A minibinder for a bacterial DUF4326 protein

The target is a bacterial protein containing a DUF4326 domain, and the sequence used here may cover only one domain of it: MTTEVINIKDAPAGWRENPAYVYIGRSGRGMSSLFGNPVRFGYKCPTCKQLHPYNDEGRWEMCYRLYLEKRLFADRQFKELVKRLRGKTLVCFCKPNPCHGDILAEYAEKLP

The site consists mostly of loops, where aromatic and other nonpolar side chains lie among arginines and lysines. The binder is a helical protein of 87 residues, with this starting sequence: QLNLDGLTKEETARYLELAAEVFEKNPGPYSEKDAERLRNIAEIFRNWEPKAPDEEMVEISADDALDEMEGLLRANGLIDEFEKVIN

Folding the sequences together gives this model.
Amino acid sequence: MTTEVINIKDAPAGWRENPAYVYIGRSGRGMSSLFGNPVRFGYKCPTCKQLHPYNDEGRWEMCYRLYLEKRLFADRQFKELVKRLRGKTLVCFCKPNPCHGDILAEYAEKLP
Amino acid sequence: QLNLDGLTKEETARYLELAAEVFEKNPGPYSEKDAERLRNIAEIFRNWEPKAPDEEMVEISADDALDEMEGLLRANGLIDEFEKVIN
């Protein structure tokens, strides 16, 4: 059982109606998502409280990882939602760029 | 603040490519990585052939991509330079 991340452009027709697929991108335009990445370039980071001014290979990813860990331990409902991602295909827009979904999938696989 | 509402898939790709060019012409410590990120996203839009009902996801994805582009430009003081390019 492997939790995978794909770009939304590669998702099969009807994926939104298929429970094997979960959208993990940003909420908007009537699309609801509980799994969006709160670490955004040019905005105050919820983890480090600093701006991430550029794509500095790994710094924003570490901040996302720490955010995710904190939320998983503080929010039981969120933890259960993440556990239910195990074995599903996570759909985002970022691949092939580094993606928060890879970290989210890692945690979905390893949560007890 | 940039007015990025209502862009088509193709216009979104073009804006991302122009933003990448702005980074390339204004080098900083990570300008090449930022430009590469933006060009990768633009390529996705240019190669995306969405089928209903996925057309809605194109708009959501464009909003997200343009917000990220704006954030990168703003954080690096390049908003005015980008506005010159698109106007």
């Amino acid at each position: 059982m492997t939790t995978e991340v794909i770009n939304i452009k590669d998702a099969p027709a009807g994926w939104r109606e298929n429970p094997a697929y979960v959208y993990i991108g940003r909420s908007g335009r009537g699309m609801s998502s509980l799994f969006g990445n709160p670490v955004r370039f040019g905005y105050k980071c919820p983890t480090c409280k600093q701006l991430h001014p550029y794509n500095d290979e790994g710094r924003w990813e570490m901040c996302y990882r720490l955010y995710l860990e904190k939320r998983l331990f503080a929010d039981r409902q969120f933890k259960e939602l993440v556990k239910r991602l195990r074995g599903k295909t996570l759909v985002c827009f970022c691949k092939p760029n580094p993606c928060h979904g890879d970290i989210l999938a890692e945690y979905a696989e390893k949560l007890p | 603040q940039l007015n990025l509402d209502g862009l088509t898939k193709e216009e979104t790709a073009r804006y991302l490519e122009l933003a990448a060019e702005v980074f390339e012409k204004n080098p900083g410590p990570y300008s090449e990585k930022d430009a590469e990120r933006l060009r990768n996203i633009a390529e996705i839009f240019r190669n995306w052939e969405p089928k209903a009902p996925d057309e809605e996801m194109v708009e959501i994805s464009a909003d997200d991509a343009l917000d990220e582009m704006e954030g990168l430009l703003r954080a690096n003081g390049l908003i005015d330079e980008f506005e010159k390019v698109i106007n």

All structures here are computed, and the effect of each change is judged from the predicted interface, with nothing measured in the lab. Substitutions are always in the binder, and each mutant is built on and compared with the baseline, the best design so far.

The first mutant carries D34->Y, I41->L, P50->K and D64->E. In helix 2, D34 rests on target Y54 and I41 on target F93. D64, in helix 3, forms a salt bridge with target R26, and loop residue P50 has no lasting contact. Predicted affinity decreases sharply. No reliable pose emerges, so the cause cannot be traced.

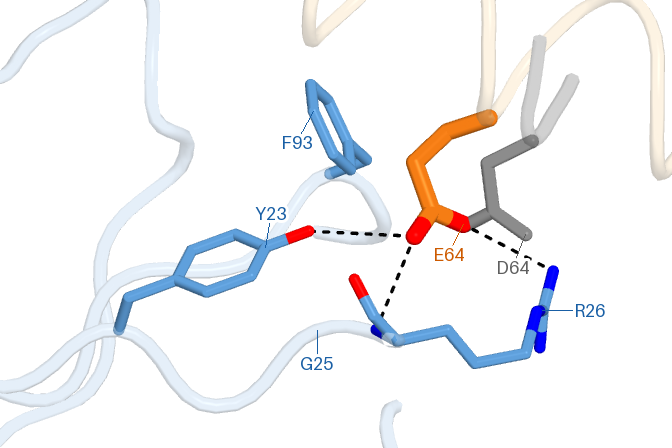
D64->E near target Y23, R26 and F93, with the old side chain gray, the new one orange and target residues blue. The close-ups each come from a single predicted structure, whose polar contacts are dashed; the text counts only contacts that most of the models share.

P29->F, N40->W, L72->Y and N76->D come next. N40 hydrogen-bonds to target N97 and L72 lies against target F41 and Y54, while P29 and N76 have no steady partner. The mutant comes out far behind in the prediction, its placement uncertain. The added aromatic rings may be too bulky.

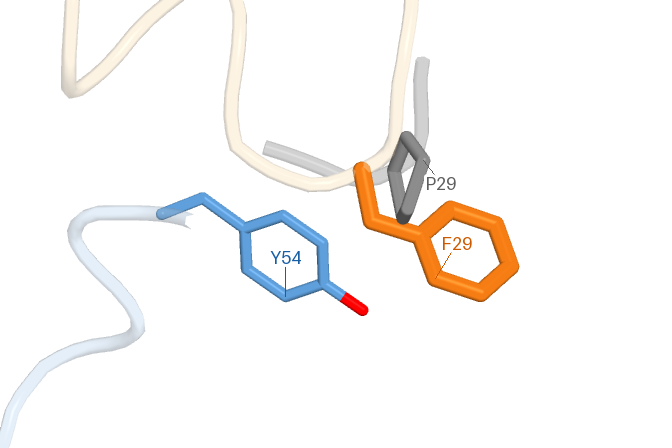
P29->F near target Y54, with the mutant overlaid on the baseline pose.

I41->R and E68->K put positive charges at positions that touch target F93 and F41, respectively. Predicted affinity decreases greatly, and no dependable pose is found. Both charges plausibly suit an aromatic, arginine-rich surface poorly.

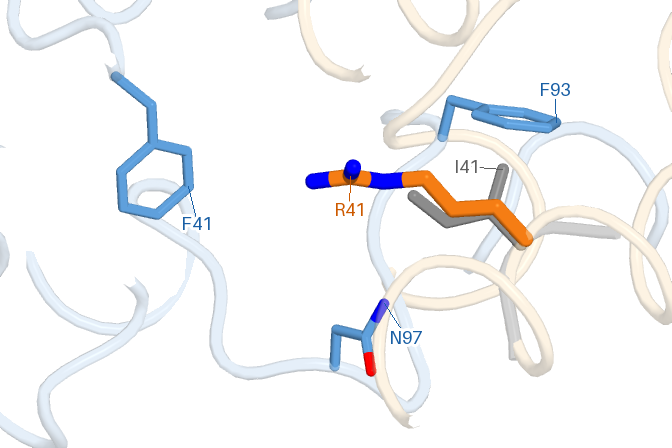
I41->R overlaid on the baseline pose, near target F41, F93 and N97.

Another mutant combines Y30->E, R37->V, N40->Y and S61->L. Loop residue Y30 touches target N55 and D56, R37 and N40 both hydrogen-bond to target N97, and S61 in helix 3 meets target F93. It comes out far behind in the prediction. The pose is unresolved, perhaps because so many contacts are disturbed together.

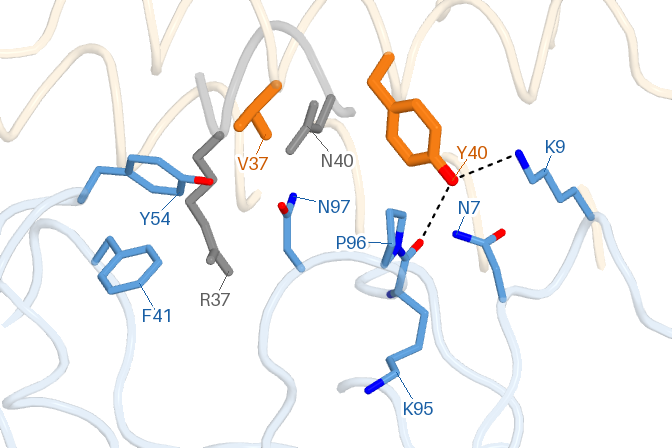
R37->V and N40->Y near target F41, Y54, P96 and N97.

P53->E and E68->Q both lie in helix 3, where the proline grazes target R16 and the glutamate rests on target F41. Predicted affinity increases greatly, and this becomes the baseline. Binder E53 hydrogen-bonds to the backbone of target G14, despite the like charge of target E17 nearby, and Q68 stays on target F41. The new bond may help, as may a neutral amide beside the ring, but the two effects cannot be separated.

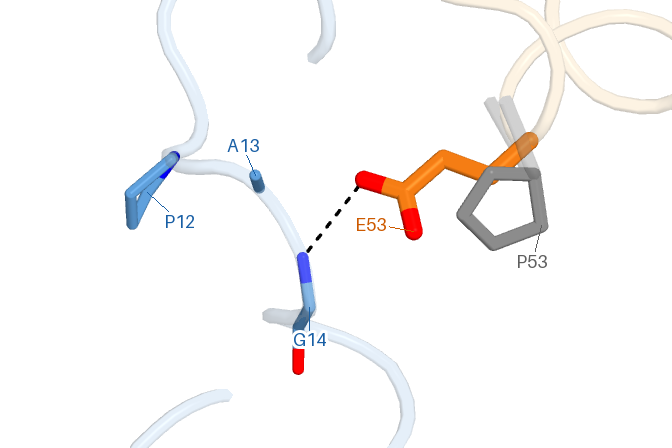
P53->E beside target P12, A13 and G14.

R37->Y and I60->D replace an arginine touching target F41, N55 and N97 and an isoleucine nestled against target R26, G28, R29 and M31. The pair comes out behind in the prediction. Y37 touches target F41, Y54 and N97 without the arginine's hydrogen bonds. D60 bonds to the backbone of target R29 and G30 but leaves M31, so the new bonds apparently fail to repay what is lost.

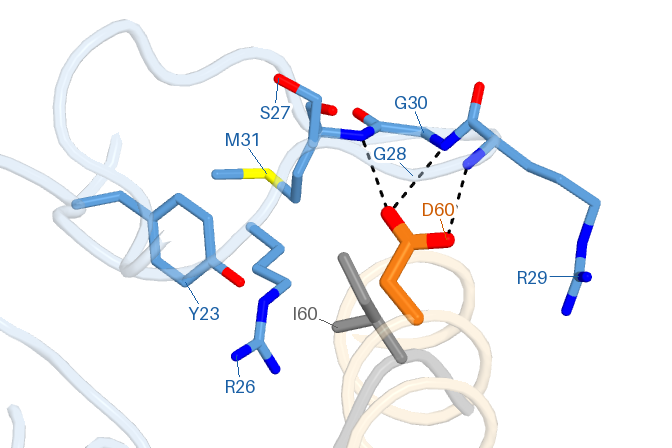
I60->D beside the target stretch from R26 to M31.

D34->S, F45->L, S61->H and R74->K are tried together. D34 contacts target Y54 and the N55 backbone, F45 and S61 touch target F93, and R74 skims target Y43. Predicted affinity decreases. H61 still meets target F93 and K74 remains peripheral, but S34 hardly reaches the target and L45 loses steady contact. Those two smaller side chains may explain the loss.

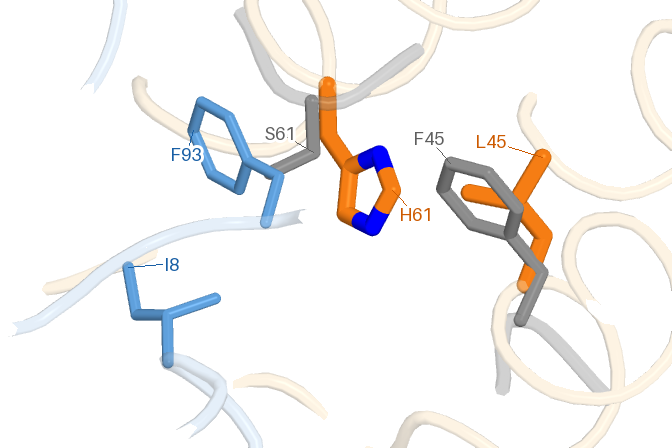
S61->H and F45->L with target I8 and F93.

E59->Q and G71->F alter a glutamate salt-bridged to target R29 and a glycine just brushing target F41 and G42. The mutant comes out far behind in the prediction, without a trustworthy pose. There may be no room for a ring where the glycine sits.

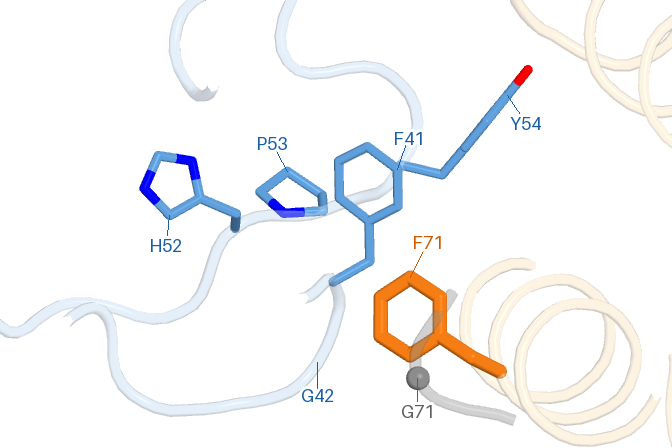
G71->F near target F41, G42 and Y54.

With K33->F and L72->V, the residues replaced are a lysine hydrogen-bonded to target N55 and the leucine on target F41 and Y54. Predicted affinity decreases steeply. The binder's position is uncertain, but phenylalanine lacks lysine's polar tip, and valine may be too short to span both target rings.

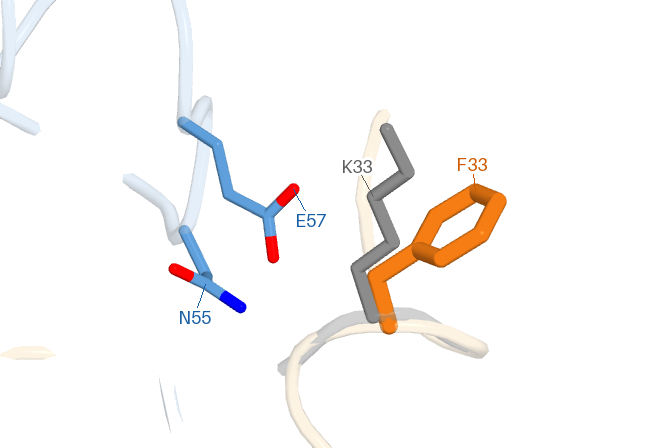
K33->F near target N55 and E57, overlaid on the baseline pose.

Y30->R is paired with R37->N. In the baseline, Y30 lies on target Y54 and D56, and R37 bonds to target N55 and N97. This pair comes out far behind in the prediction. R30 bonds to the target N55 backbone and touches D56 and E57, but N37 reaches only target N55, and binder N40 loses target P96 and N97. Releasing that target loop is a likely cost.

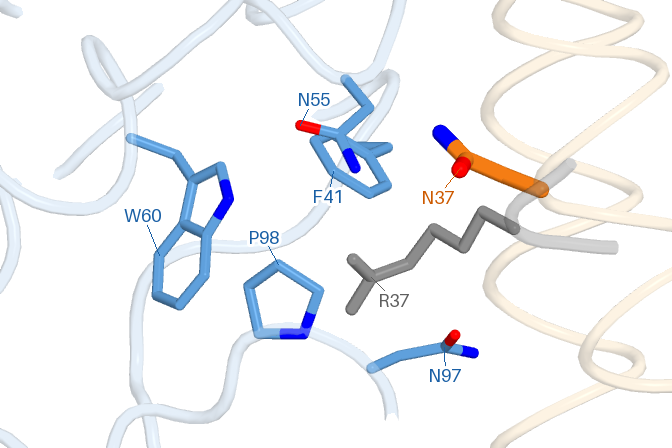
R37->N near target F41, N55 and N97.

R37->Y returns alongside I60->R, changing the contacts with target N55 and N97 and with the target loop around R29. Predicted affinity decreases. Y37 again packs without hydrogen bonds. R60 bonds to the backbone of target R26 and S27, but sits near the positive charge of R26 and loses M31. Position 60 may prefer a nonpolar residue, although both charged versions share R37->Y, which could be responsible.

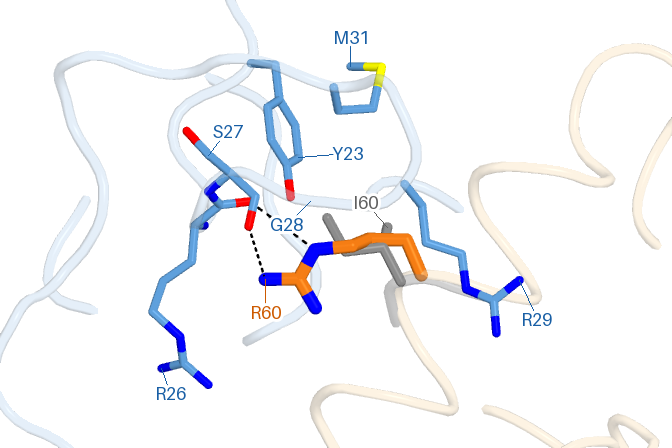
I60->R among target R26, S27, R29 and M31.

Y30->F and N76->A remove the hydroxyl from the ring on target Y54 and D56, and the amide bonded to the target P53 backbone. The mutant comes out behind in the prediction. F30 only grazes target P53 and A76 has no stable contact, suggesting that one or both polar groups help hold this loop.

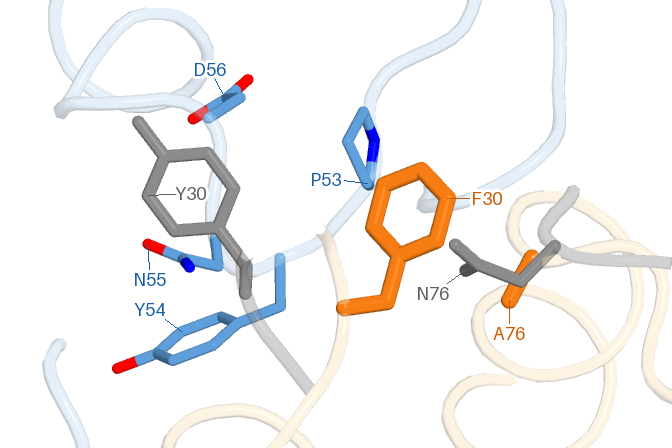
Y30->F and N76->A beside target P53, Y54, N55 and D56.

S61->D and D63->W change the serine on target F93 and an aspartate salt-bridged to target R29. A large decrease in predicted affinity follows. D61 stays on target F93, W63 finds no steady partner, and binder I41 loses target F93. The missing salt bridge and a charge pressed against a ring could both contribute.

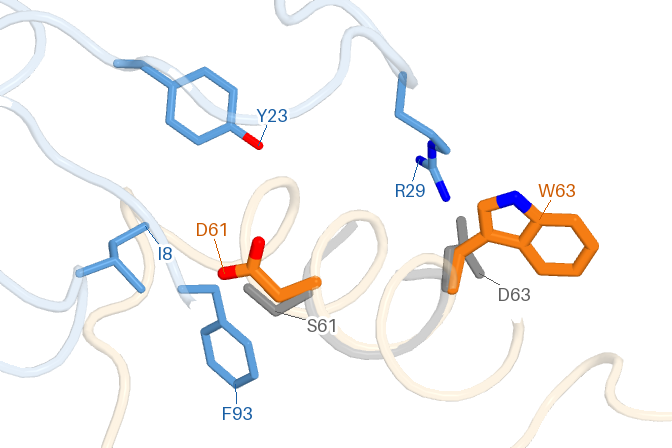
S61->D and D63->W with target I8, Y23, R29 and F93.

R37->Q and E59->S neutralize the arginine bonded to target N55 and N97 and the glutamate paired with target R29. In the prediction, this mutant comes out behind. Q37 touches only target Y54, and S59 meets target R29 without a salt bridge. Polar interactions seem to be given up with little in return.

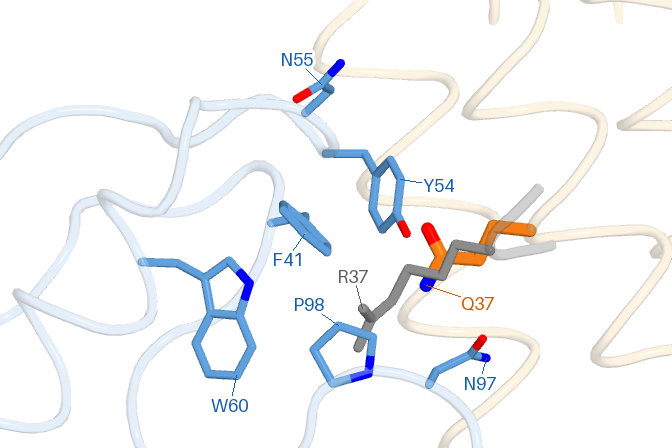
R37->Q near target F41, Y54, N55 and N97.

I44->E and N47->T in helix 2 are combined with E59->L and A65->Q in helix 3. I44 sits against target K9, F93 and P96, N47 has no regular partner, E59 pairs with target R29, and A65 scarcely reaches target F93. Predicted affinity increases, and all four enter the baseline. The pose shifts: E44 hydrogen-bonds to target N97 and Q65 to target Y54, L59 lies along target R29, and T47 remains free. The salt bridge at 59 is evidently dispensable here, perhaps because leucine suits the arginine's hydrocarbon stem, but no one substitution can be credited.

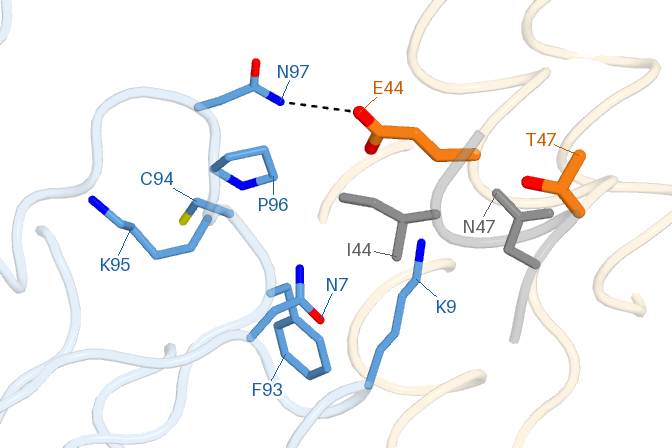
I44->E and N47->T near target K9, F93, P96 and N97.

D34->S and L59->Q replace an aspartate now bonded to the target Y54 backbone and the leucine on target R29. The mutant comes out behind in the prediction. Q59 keeps its contact, but S34 loses the bond, and binder L38 and I41 come off target Y54. Serine may be too short to secure that loop.

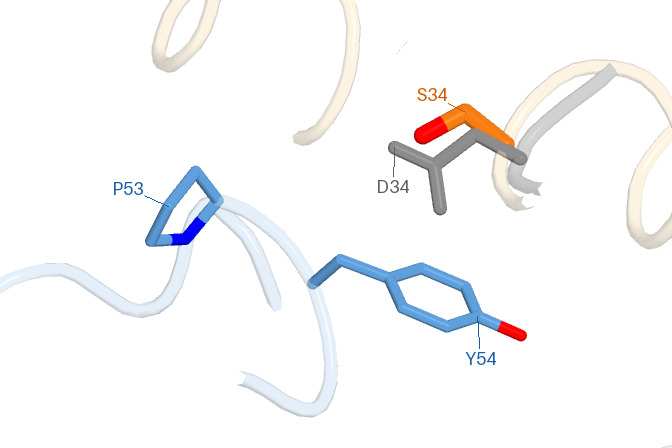
D34->S beside target P53 and Y54, with the old binder overlaid on the new pose.

R37->Q is then paired with S61->T. In the shifted pose, R37 simply rests on target Y54, while S61 touches target F93. This mutant comes out ahead in the prediction and becomes the baseline. Both new residues keep those partners, while binder D5 gains a salt bridge to target R29 and binder Y30 picks up target N55 and D56. Glutamine probably costs less here because the arginine's hydrogen bonds are already gone, and threonine's extra methyl may fit the ring more closely.

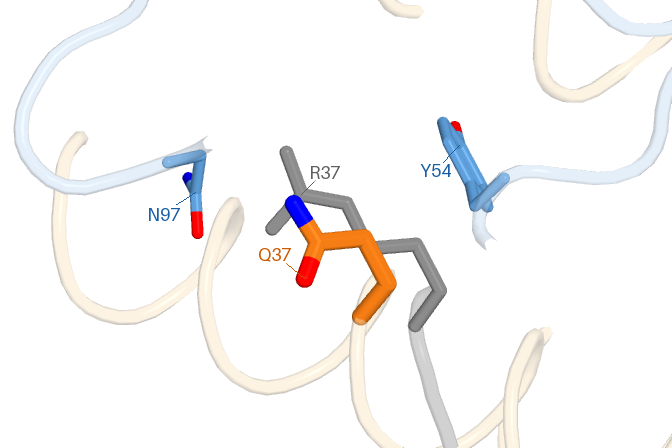
R37->Q with target Y54 and N97.

D34->A and T61->F alter the aspartate that touches target P53 and bonds to the Y54 backbone, and the threonine on target F93. Predicted affinity decreases. A34 makes only glancing contact with target Y54, F61 remains on target F93, and the contacts just gained by binder D5 and Y30 disappear. The lost hydrogen bond, the bulk at 61, or both may be responsible.

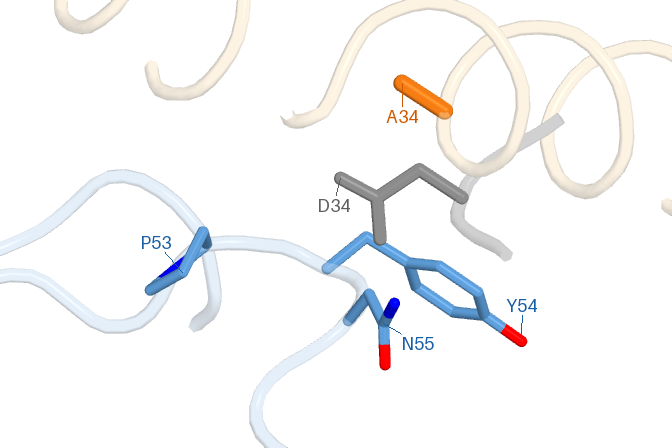
D34->A beside target P53, Y54 and N55.

The best design carries R37->Q, I44->E, N47->T, P53->E, E59->L, S61->T, A65->Q and E68->Q. It comes out far ahead of the start in the prediction, with a confidently modelled interface. Its sequence is: QLNLDGLTKEETARYLELAAEVFEKNPGPYSEKDAEQLRNIAEEFRTWEPKAEDEEMVLITADDQLDQMEGLLRANGLIDEFEKVIN

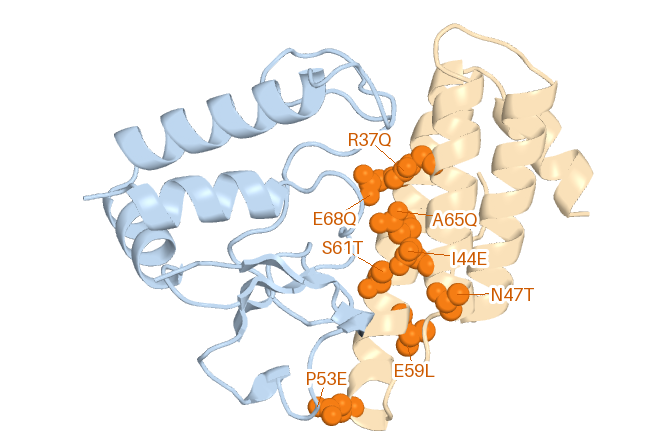
The final complex, with the target pale blue, the binder pale orange and side chains that differ from the start as orange spheres.

The predictions favor nonpolar cover for the target's hydrophobic patches, though preferences at single positions are inferred, since every mutant carries more than one substitution. Binder F45, W48 and a compact T61 meet target F93, binder M57 and I60 cover target M31, and binder L38, I41 and L72 gather on target Y54. Neutral glutamines at 37, 65 and 68 sit well against the target's rings, as does tyrosine at 30 against the loop holding target N55 and D56.

Around these patches, the predictions favor acids facing the target's positive charges: binder E44 with target K9, E56 with R16, D64 with R26, D5 and D63 with R29, and D67 with R40. Binder D34 and E53 add hydrogen bonds to the target backbone, and leucine serves at 59. The changes to avoid, going by the mutants that fall behind, are shortening D34, F45 or L72, replacing Y30 or D63, placing charge at 41, 60 or 61, and adding bulky side chains at 40, 61 or 71.